# Designing a minibinder for a DUF6876 protein

The target is a DUF6876 domain-containing protein from the Chryseobacterium group.

Target sequence: MKNLFVTTTLNHYLQAKNAFTIVNQIIKLQNNQQVFNEEFQVWKITKIDEITFSMERQDGNLNTILLHYFQSASIKIFELTVWLENTTLYFPNER

Starting binder: IKTVEIKPLFRKLEKKGGYVVYTITDENGKVLFEDEVPAEDFTFEDDEKWEDKFNELFAERMNQ

Here is the predicted structure of the unmutated complex.
């Protein structure tokens, strides 16, 4: 697995929102299946109740590839969309 | 656009000898933080404090 990178803008956001767990989840999921190794990935993270988050991985055509759930008591976001292009994670508006 | 290499951390929650044990390790397996609480006393507040510690360490490493 190649090392992953994050833009400094996204890095600061993750720190402010207590949300590095989201990045850790994305890293773990890169290792599990060939389908998840595409060069361009859309990740949508949504808070669905007080402690439960969904993570949806889409391809570049907005098709759902994976739906994953995890729990977090301290992440401070309601929703987040990030793109993974090759090895760099960034906000869509940074392109 | 400037980027930062992600320096991943790994966390594990285990039940050992009547305790819930929480461990954070780096990519080489070095233990950076460990805590425990009696299993009968384990609550949501322990999860919250441990998650805050995880994000604190992650942020420290990302800002080095």
């Amino acid at each position: 697995m190649k090392n992953l990178f994050v833009t400094t803008t996204l890095n600061h956001y993750l720190q402010a929102k207590n949300a590095f767990t989201i990045v850790n989840q994305i890293i773990k999921l890169q290792n599990n299946q060939q389908v998840f190794n595409e060069e361009f990935q859309v990740w949508k993270i949504t808070k669905i109740d007080e402690i439960t988050f969904s993570m949806e991985r889409q391809d570049g055509n907005l098709n759902t590839i994976l739906l994953h759930y995890f729990q977090s008591a301290s992440i401070k976001i309601f929703e987040l969309t990030v793109w993974l292009e090759n090895t760099t994670l960034y906000f869509p508006n940074e392109r | 656009i400037k980027t930062v290499e992600i320096k991943p951390l790994f966390r594990k929650l285990e039940k050992k000898g009547g305790y819930v044990v929480y461990t954070i390790t780096d990519e080489n397996g070095k233990v950076l933080f460990e805590d425990e609480v009696p299993a009968e006393d384990f609550t949501f507040e322990d999860d919250e404090k441990w998650e805050d510690k995880f994000n604190e360490l992650f942020a420290e490493r990302m800002n080095q």

All structures and binding outcomes here are computed predictions, not measurements.

## The binder's helix

What happens when the binder takes F to L at position 54 and N to T at position 55? This candidate is far less likely to bind than the start, by the model. Originally, F54 rests against the target's T21 and N24, while N55 hydrogen-bonds to the target backbone at N18, A19 and F20. The mutant cannot be placed reliably, so the loss of the ring, the amide or both may be responsible. The start remains the incumbent, the design to beat.

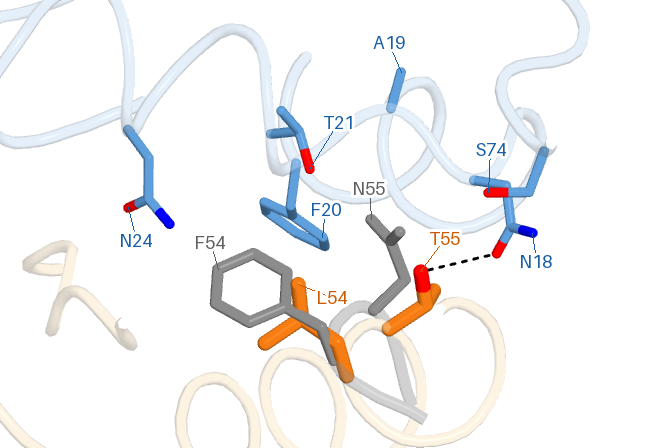
F to L at position 54 and N to T at position 55, with old side chains in gray, new ones in orange and target residues, including N18, T21 and N24, in blue. Throughout, dashed lines are the polar contacts of just the one model drawn; a bond that most other predictions lack is treated as absent in the text.

How about F to E at position 44 with D to E at position 52? Predicted binding is about the same, and the incumbent stays. F44 lies against the target's I51 and A73, and D52 hydrogen-bonds to its N18 and S74. Neither glutamate keeps a lasting contact, which suggests these interactions are dispensable here.

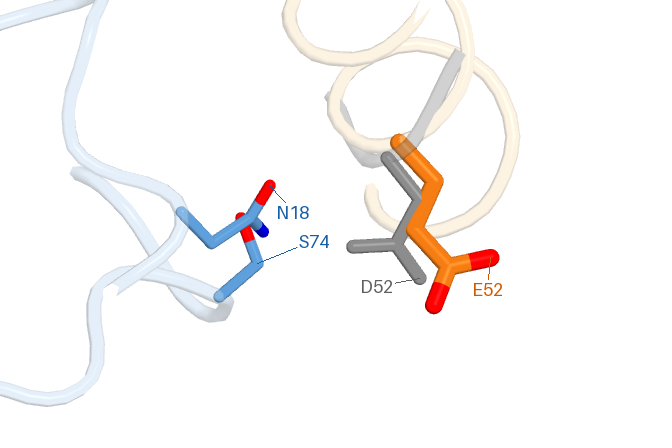
D to E at position 52, beside target N18 and S74.

What comes of D to K at position 47 and F to W at position 58? The candidate is expected to be a far stronger binder and becomes the incumbent. F58 reaches only the target's F20, whereas the larger tryptophan spans F20, V23 and N24, plausibly burying more of that target helix. K47 grazes target Q71 and A73, where D47 had no regular partner, and the binder's R11 gains a hydrogen bond to the Q71 backbone. The contacts point toward tryptophan, though the mutations are not tested separately.

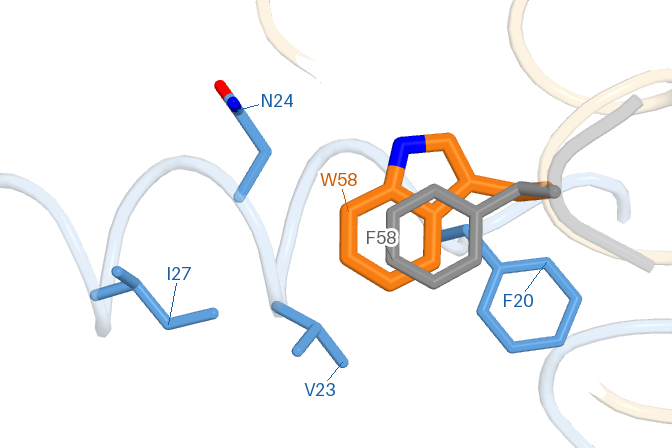
F to W at position 58, with target F20, V23 and N24.

## The N-terminus and the start of the helix

Does I to P at position 1 with D to V at position 46 make a difference? By the model, this candidate is more likely to bind, and both mutations carry forward. Proline sits against the target's T7 just as isoleucine did, and position 46 has no consistent target contact either way. The contacts do not explain the gain.

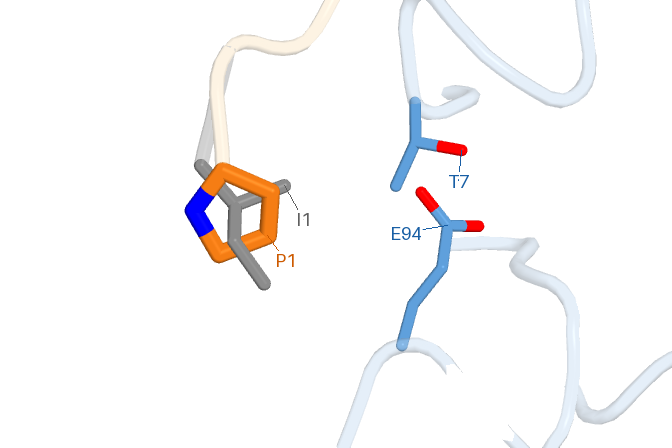
I to P at position 1, near target T7.

And F to I at position 44 with E to D at position 51? The pair is expected to make a stronger binder, which takes over as incumbent. I44 keeps the target's I51 while giving up its E50 and A73. D51 drops glutamate's hydrogen bond to target T21, keeps the one to S72, and adds bonds to the backbone of A73 and S74. The shorter acid may fit this loop's backbone NH groups more neatly.

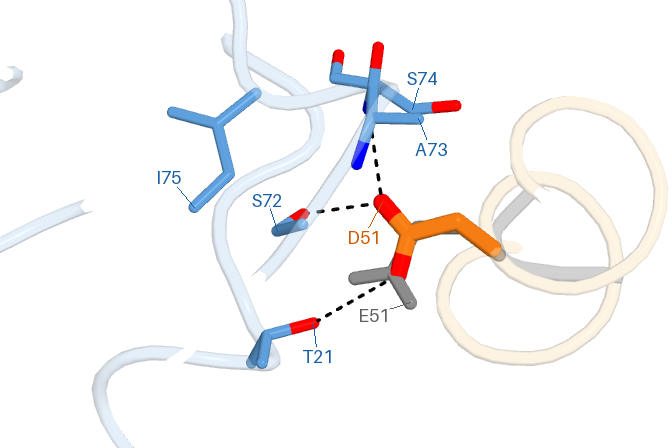
E to D at position 51, with target T21, S72, A73 and S74.

## Polar contacts and the paired strands

What follows from K to Q at position 2 and N to D at position 55? A weaker binder is expected, so neither is kept. Position 2 holds the target's T8 through the backbone with either side chain. D55, however, trades the bonds to the target backbone at N18, A19 and F20 for one to S74. Asparagine can both donate and accept hydrogen bonds, while charged aspartate only accepts, which may account for the loss.

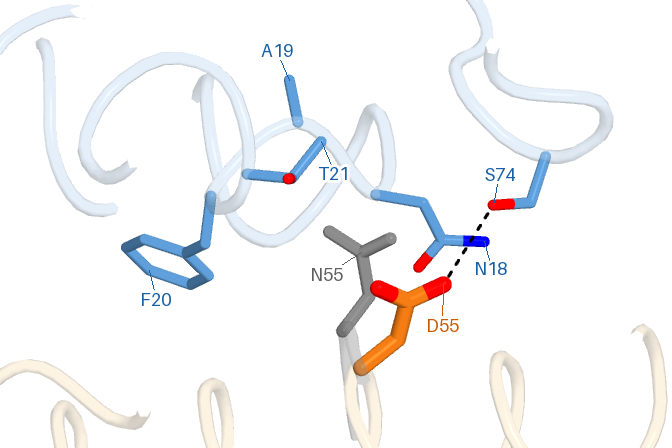
N to D at position 55, with target N18, A19, F20 and S74.

How does K to L at position 2 fare alongside R to E at position 11? The model makes it less likely to bind than the incumbent. The backbone bond to target T8 again survives. E11 bonds to the target's T21 in place of the Q71 backbone, and binder D51 loses hold of target S72. Reversing the charge may unsettle this polar patch.

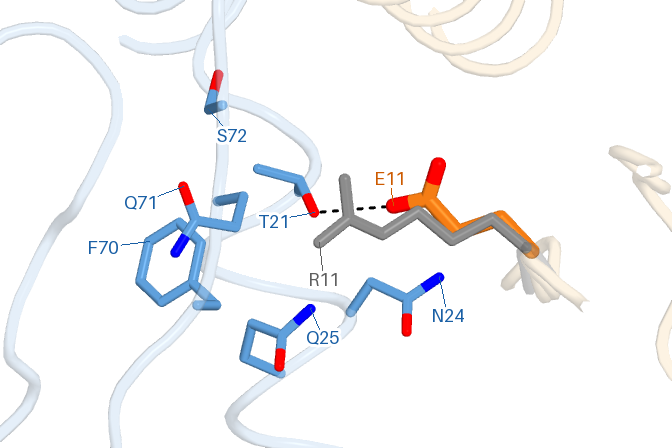
R to E at position 11, near target T21, Q71 and S72.

What about E to P at position 5 and M to Q at position 62? The candidate is about as likely to bind, by the model, and the incumbent stands. P5 keeps the target's F5 but loses the hydrogen bond to its N3. Q62 only brushes target N11, where methionine lay against both N11 and F20. The contacts thin out without explaining why the outcome holds level.

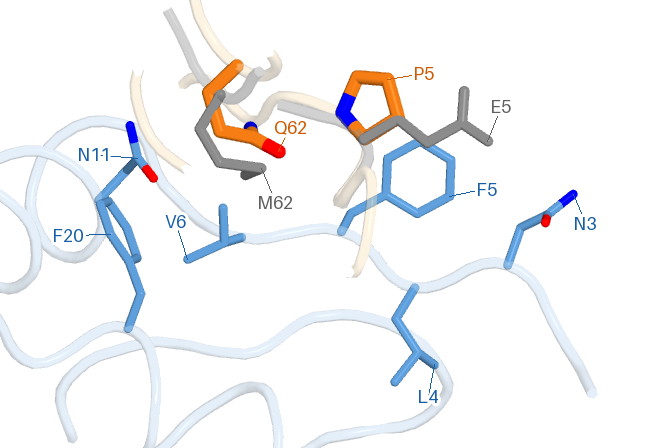
E to P at position 5 and M to Q at position 62, with target N3, F5, N11 and F20.

## Along the target's helices

Where do P to E at position 1 and W to V at position 58 lead? The result is expected to be a far weaker binder. In the incumbent, P1 meets the target's T7 and W58 covers its F20, V23 and N24, but the mutant has no trustworthy bound arrangement. Valine is small and a poor helix former, making it a plausible cause.

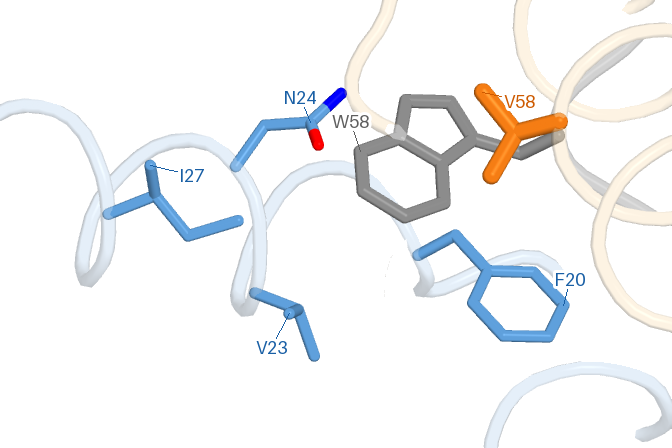
W to V at position 58, with target F20, V23 and N24.

What is the effect of N to Y at position 55 and A to K at position 59? Binding is far less likely, by the model. N55 normally tucks against the target backbone around N18, and A59 sits on target Q15. With the complex too uncertain to read, crowding by the two larger side chains is only an inference.

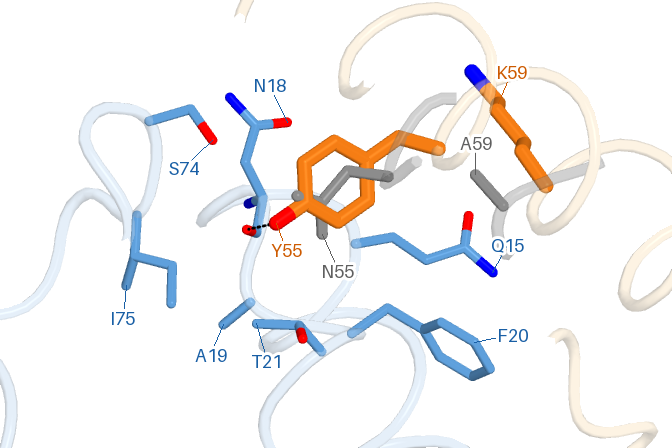
N to Y at position 55 and A to K at position 59, near target Q15, N18 and F20.

How do L to M at position 9 and F to L at position 10 compare with the incumbent? They are expected to give a much weaker binder. L9's backbone hydrogen bond to target N24 dwindles to a glancing contact, and L10 lacks F10's contact with target I27. These residues may help seat the neighboring R11, which loses its bond to target Q71.

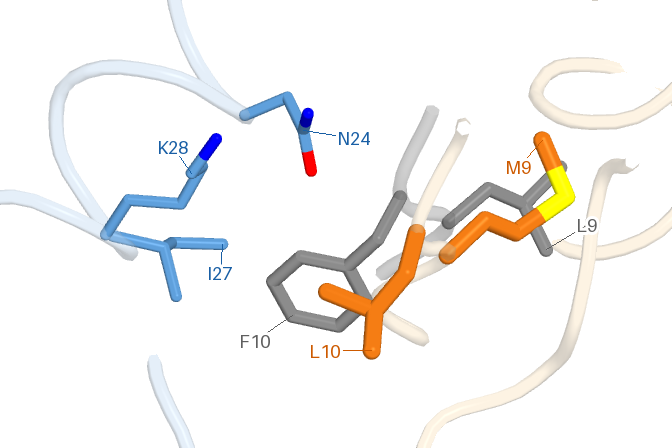
L to M at position 9 and F to L at position 10, with target N24 and I27.

What if K to F at position 47 accompanies W to S at position 58? This candidate is less likely to bind, by the model. F47 settles against the target's Q71, S72 and A73, more contact than lysine made, but S58 retains only target F20. The new packing may partly offset losing tryptophan's reach to V23 and N24.

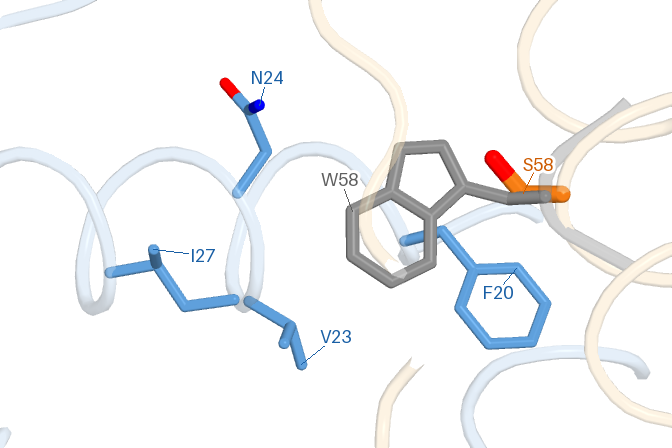
W to S at position 58, beside target F20, V23 and N24.

Does N to S at position 55 with N to Q at position 63 shift the prediction? Yes, toward a weaker binder. Serine bonds to target S74 instead of the backbone from N18 to F20, and Q63 only skims target Q15, which N63 hydrogen-bonded. Both replacements are polar, so length and geometry probably matter too.

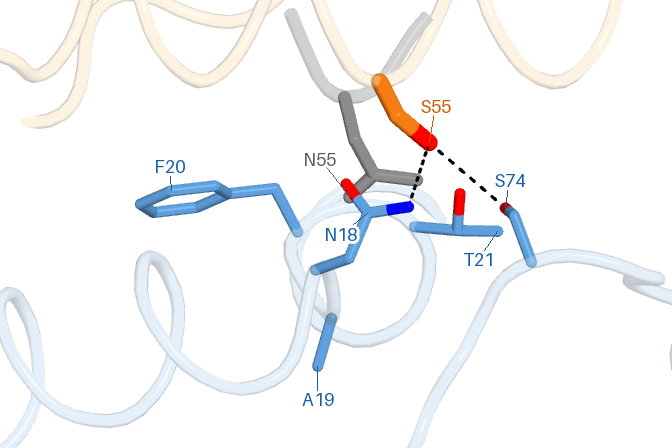
N to S at position 55, with target N18, A19, F20 and S74.

What do K to E at position 2 and W to M at position 58 bring? The model rates the candidate far less likely to bind. The backbone bond to target T8 persists, but methionine touches only F20 of tryptophan's three target partners, and binder F10 leaves target I27. A flexible hydrophobic chain seems a poor substitute for the broad ring, though the charge reversal may contribute.

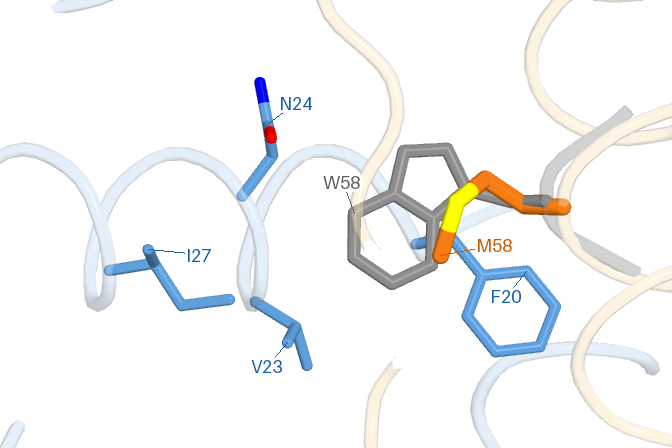
W to M at position 58, near target F20, V23, N24 and I27.

And L to M at position 9 with M to L at position 62? A far weaker binder is expected. M9 preserves the backbone bond to target N24, while L62 keeps target F20 but loses N11. These modest changes hardly explain the drop. Since glutamine at 62 was tolerated and both candidates with M9 fare badly, position 9 is a suspect.

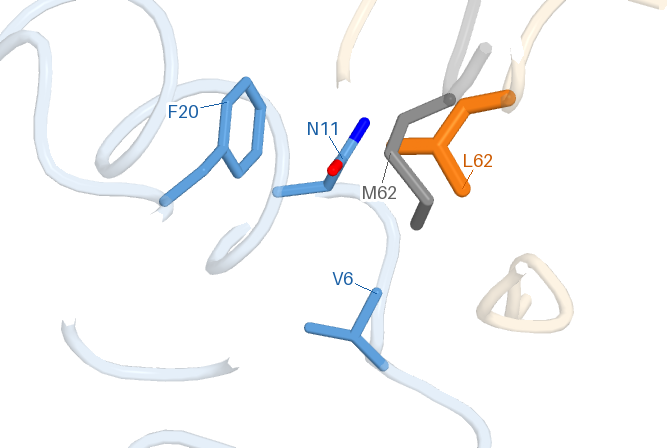
M to L at position 62, with target V6, N11 and F20.

## Between the target's helix and loop

What results from D to E at position 51 and F to I at position 54? The candidate is much less likely to bind, by the model. E51 still bonds extensively to the target loop from S72 to S74, but I54 loses phenylalanine's contacts with target T21 and N24. Together with the earlier leucine candidate, this suggests that position 54 needs its ring, although glutamate may share the blame.

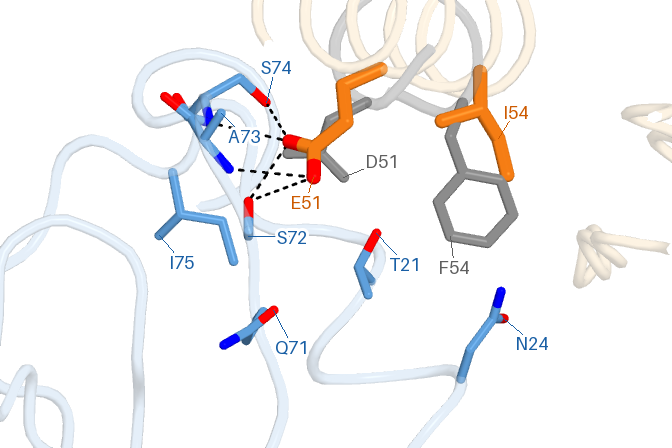
D to E at position 51 and F to I at position 54, with target T21, N24, S72 and S74.

## The whole interface

The best design is the incumbent carrying P1, I44, V46, K47, D51 and W58. It is expected to be a far stronger binder than the start, and its interface is confidently predicted.

Final binder: PKTVEIKPLFRKLEKKGGYVVYTITDENGKVLFEDEVPAEDFTIEVKEKWDDKFNELWAERMNQ

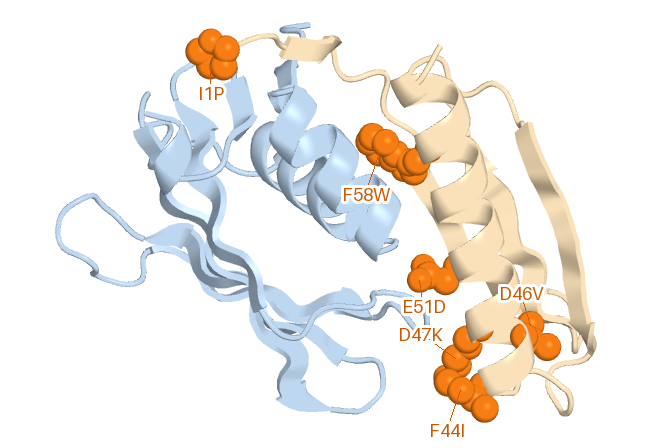
The final complex, with the target in pale blue, the binder in pale orange and side chains that differ from the start as orange spheres.

The predictions favor a binder helix that lays two aromatic rings on the target: W58 across F20, V23 and N24, and F54 against T21 and N24. They also favor short polar side chains that reach the target backbone, with N55 at N18 to F20 and D51 at A73 and S74. The binder's N-terminal segment pairs with the target's L4, V6 and T8 through backbone bonds, while L9, F10 and R11 appear worth keeping opposite target N24, I27 and Q71.

Because the mutations come in pairs, each preference is an inference. Binder positions 5, 44 and 52 look comparatively forgiving. The predictions disfavor non-aromatic residues at 54 or 58, replacing asparagine at 55, methionine at 9 and an acid at 11.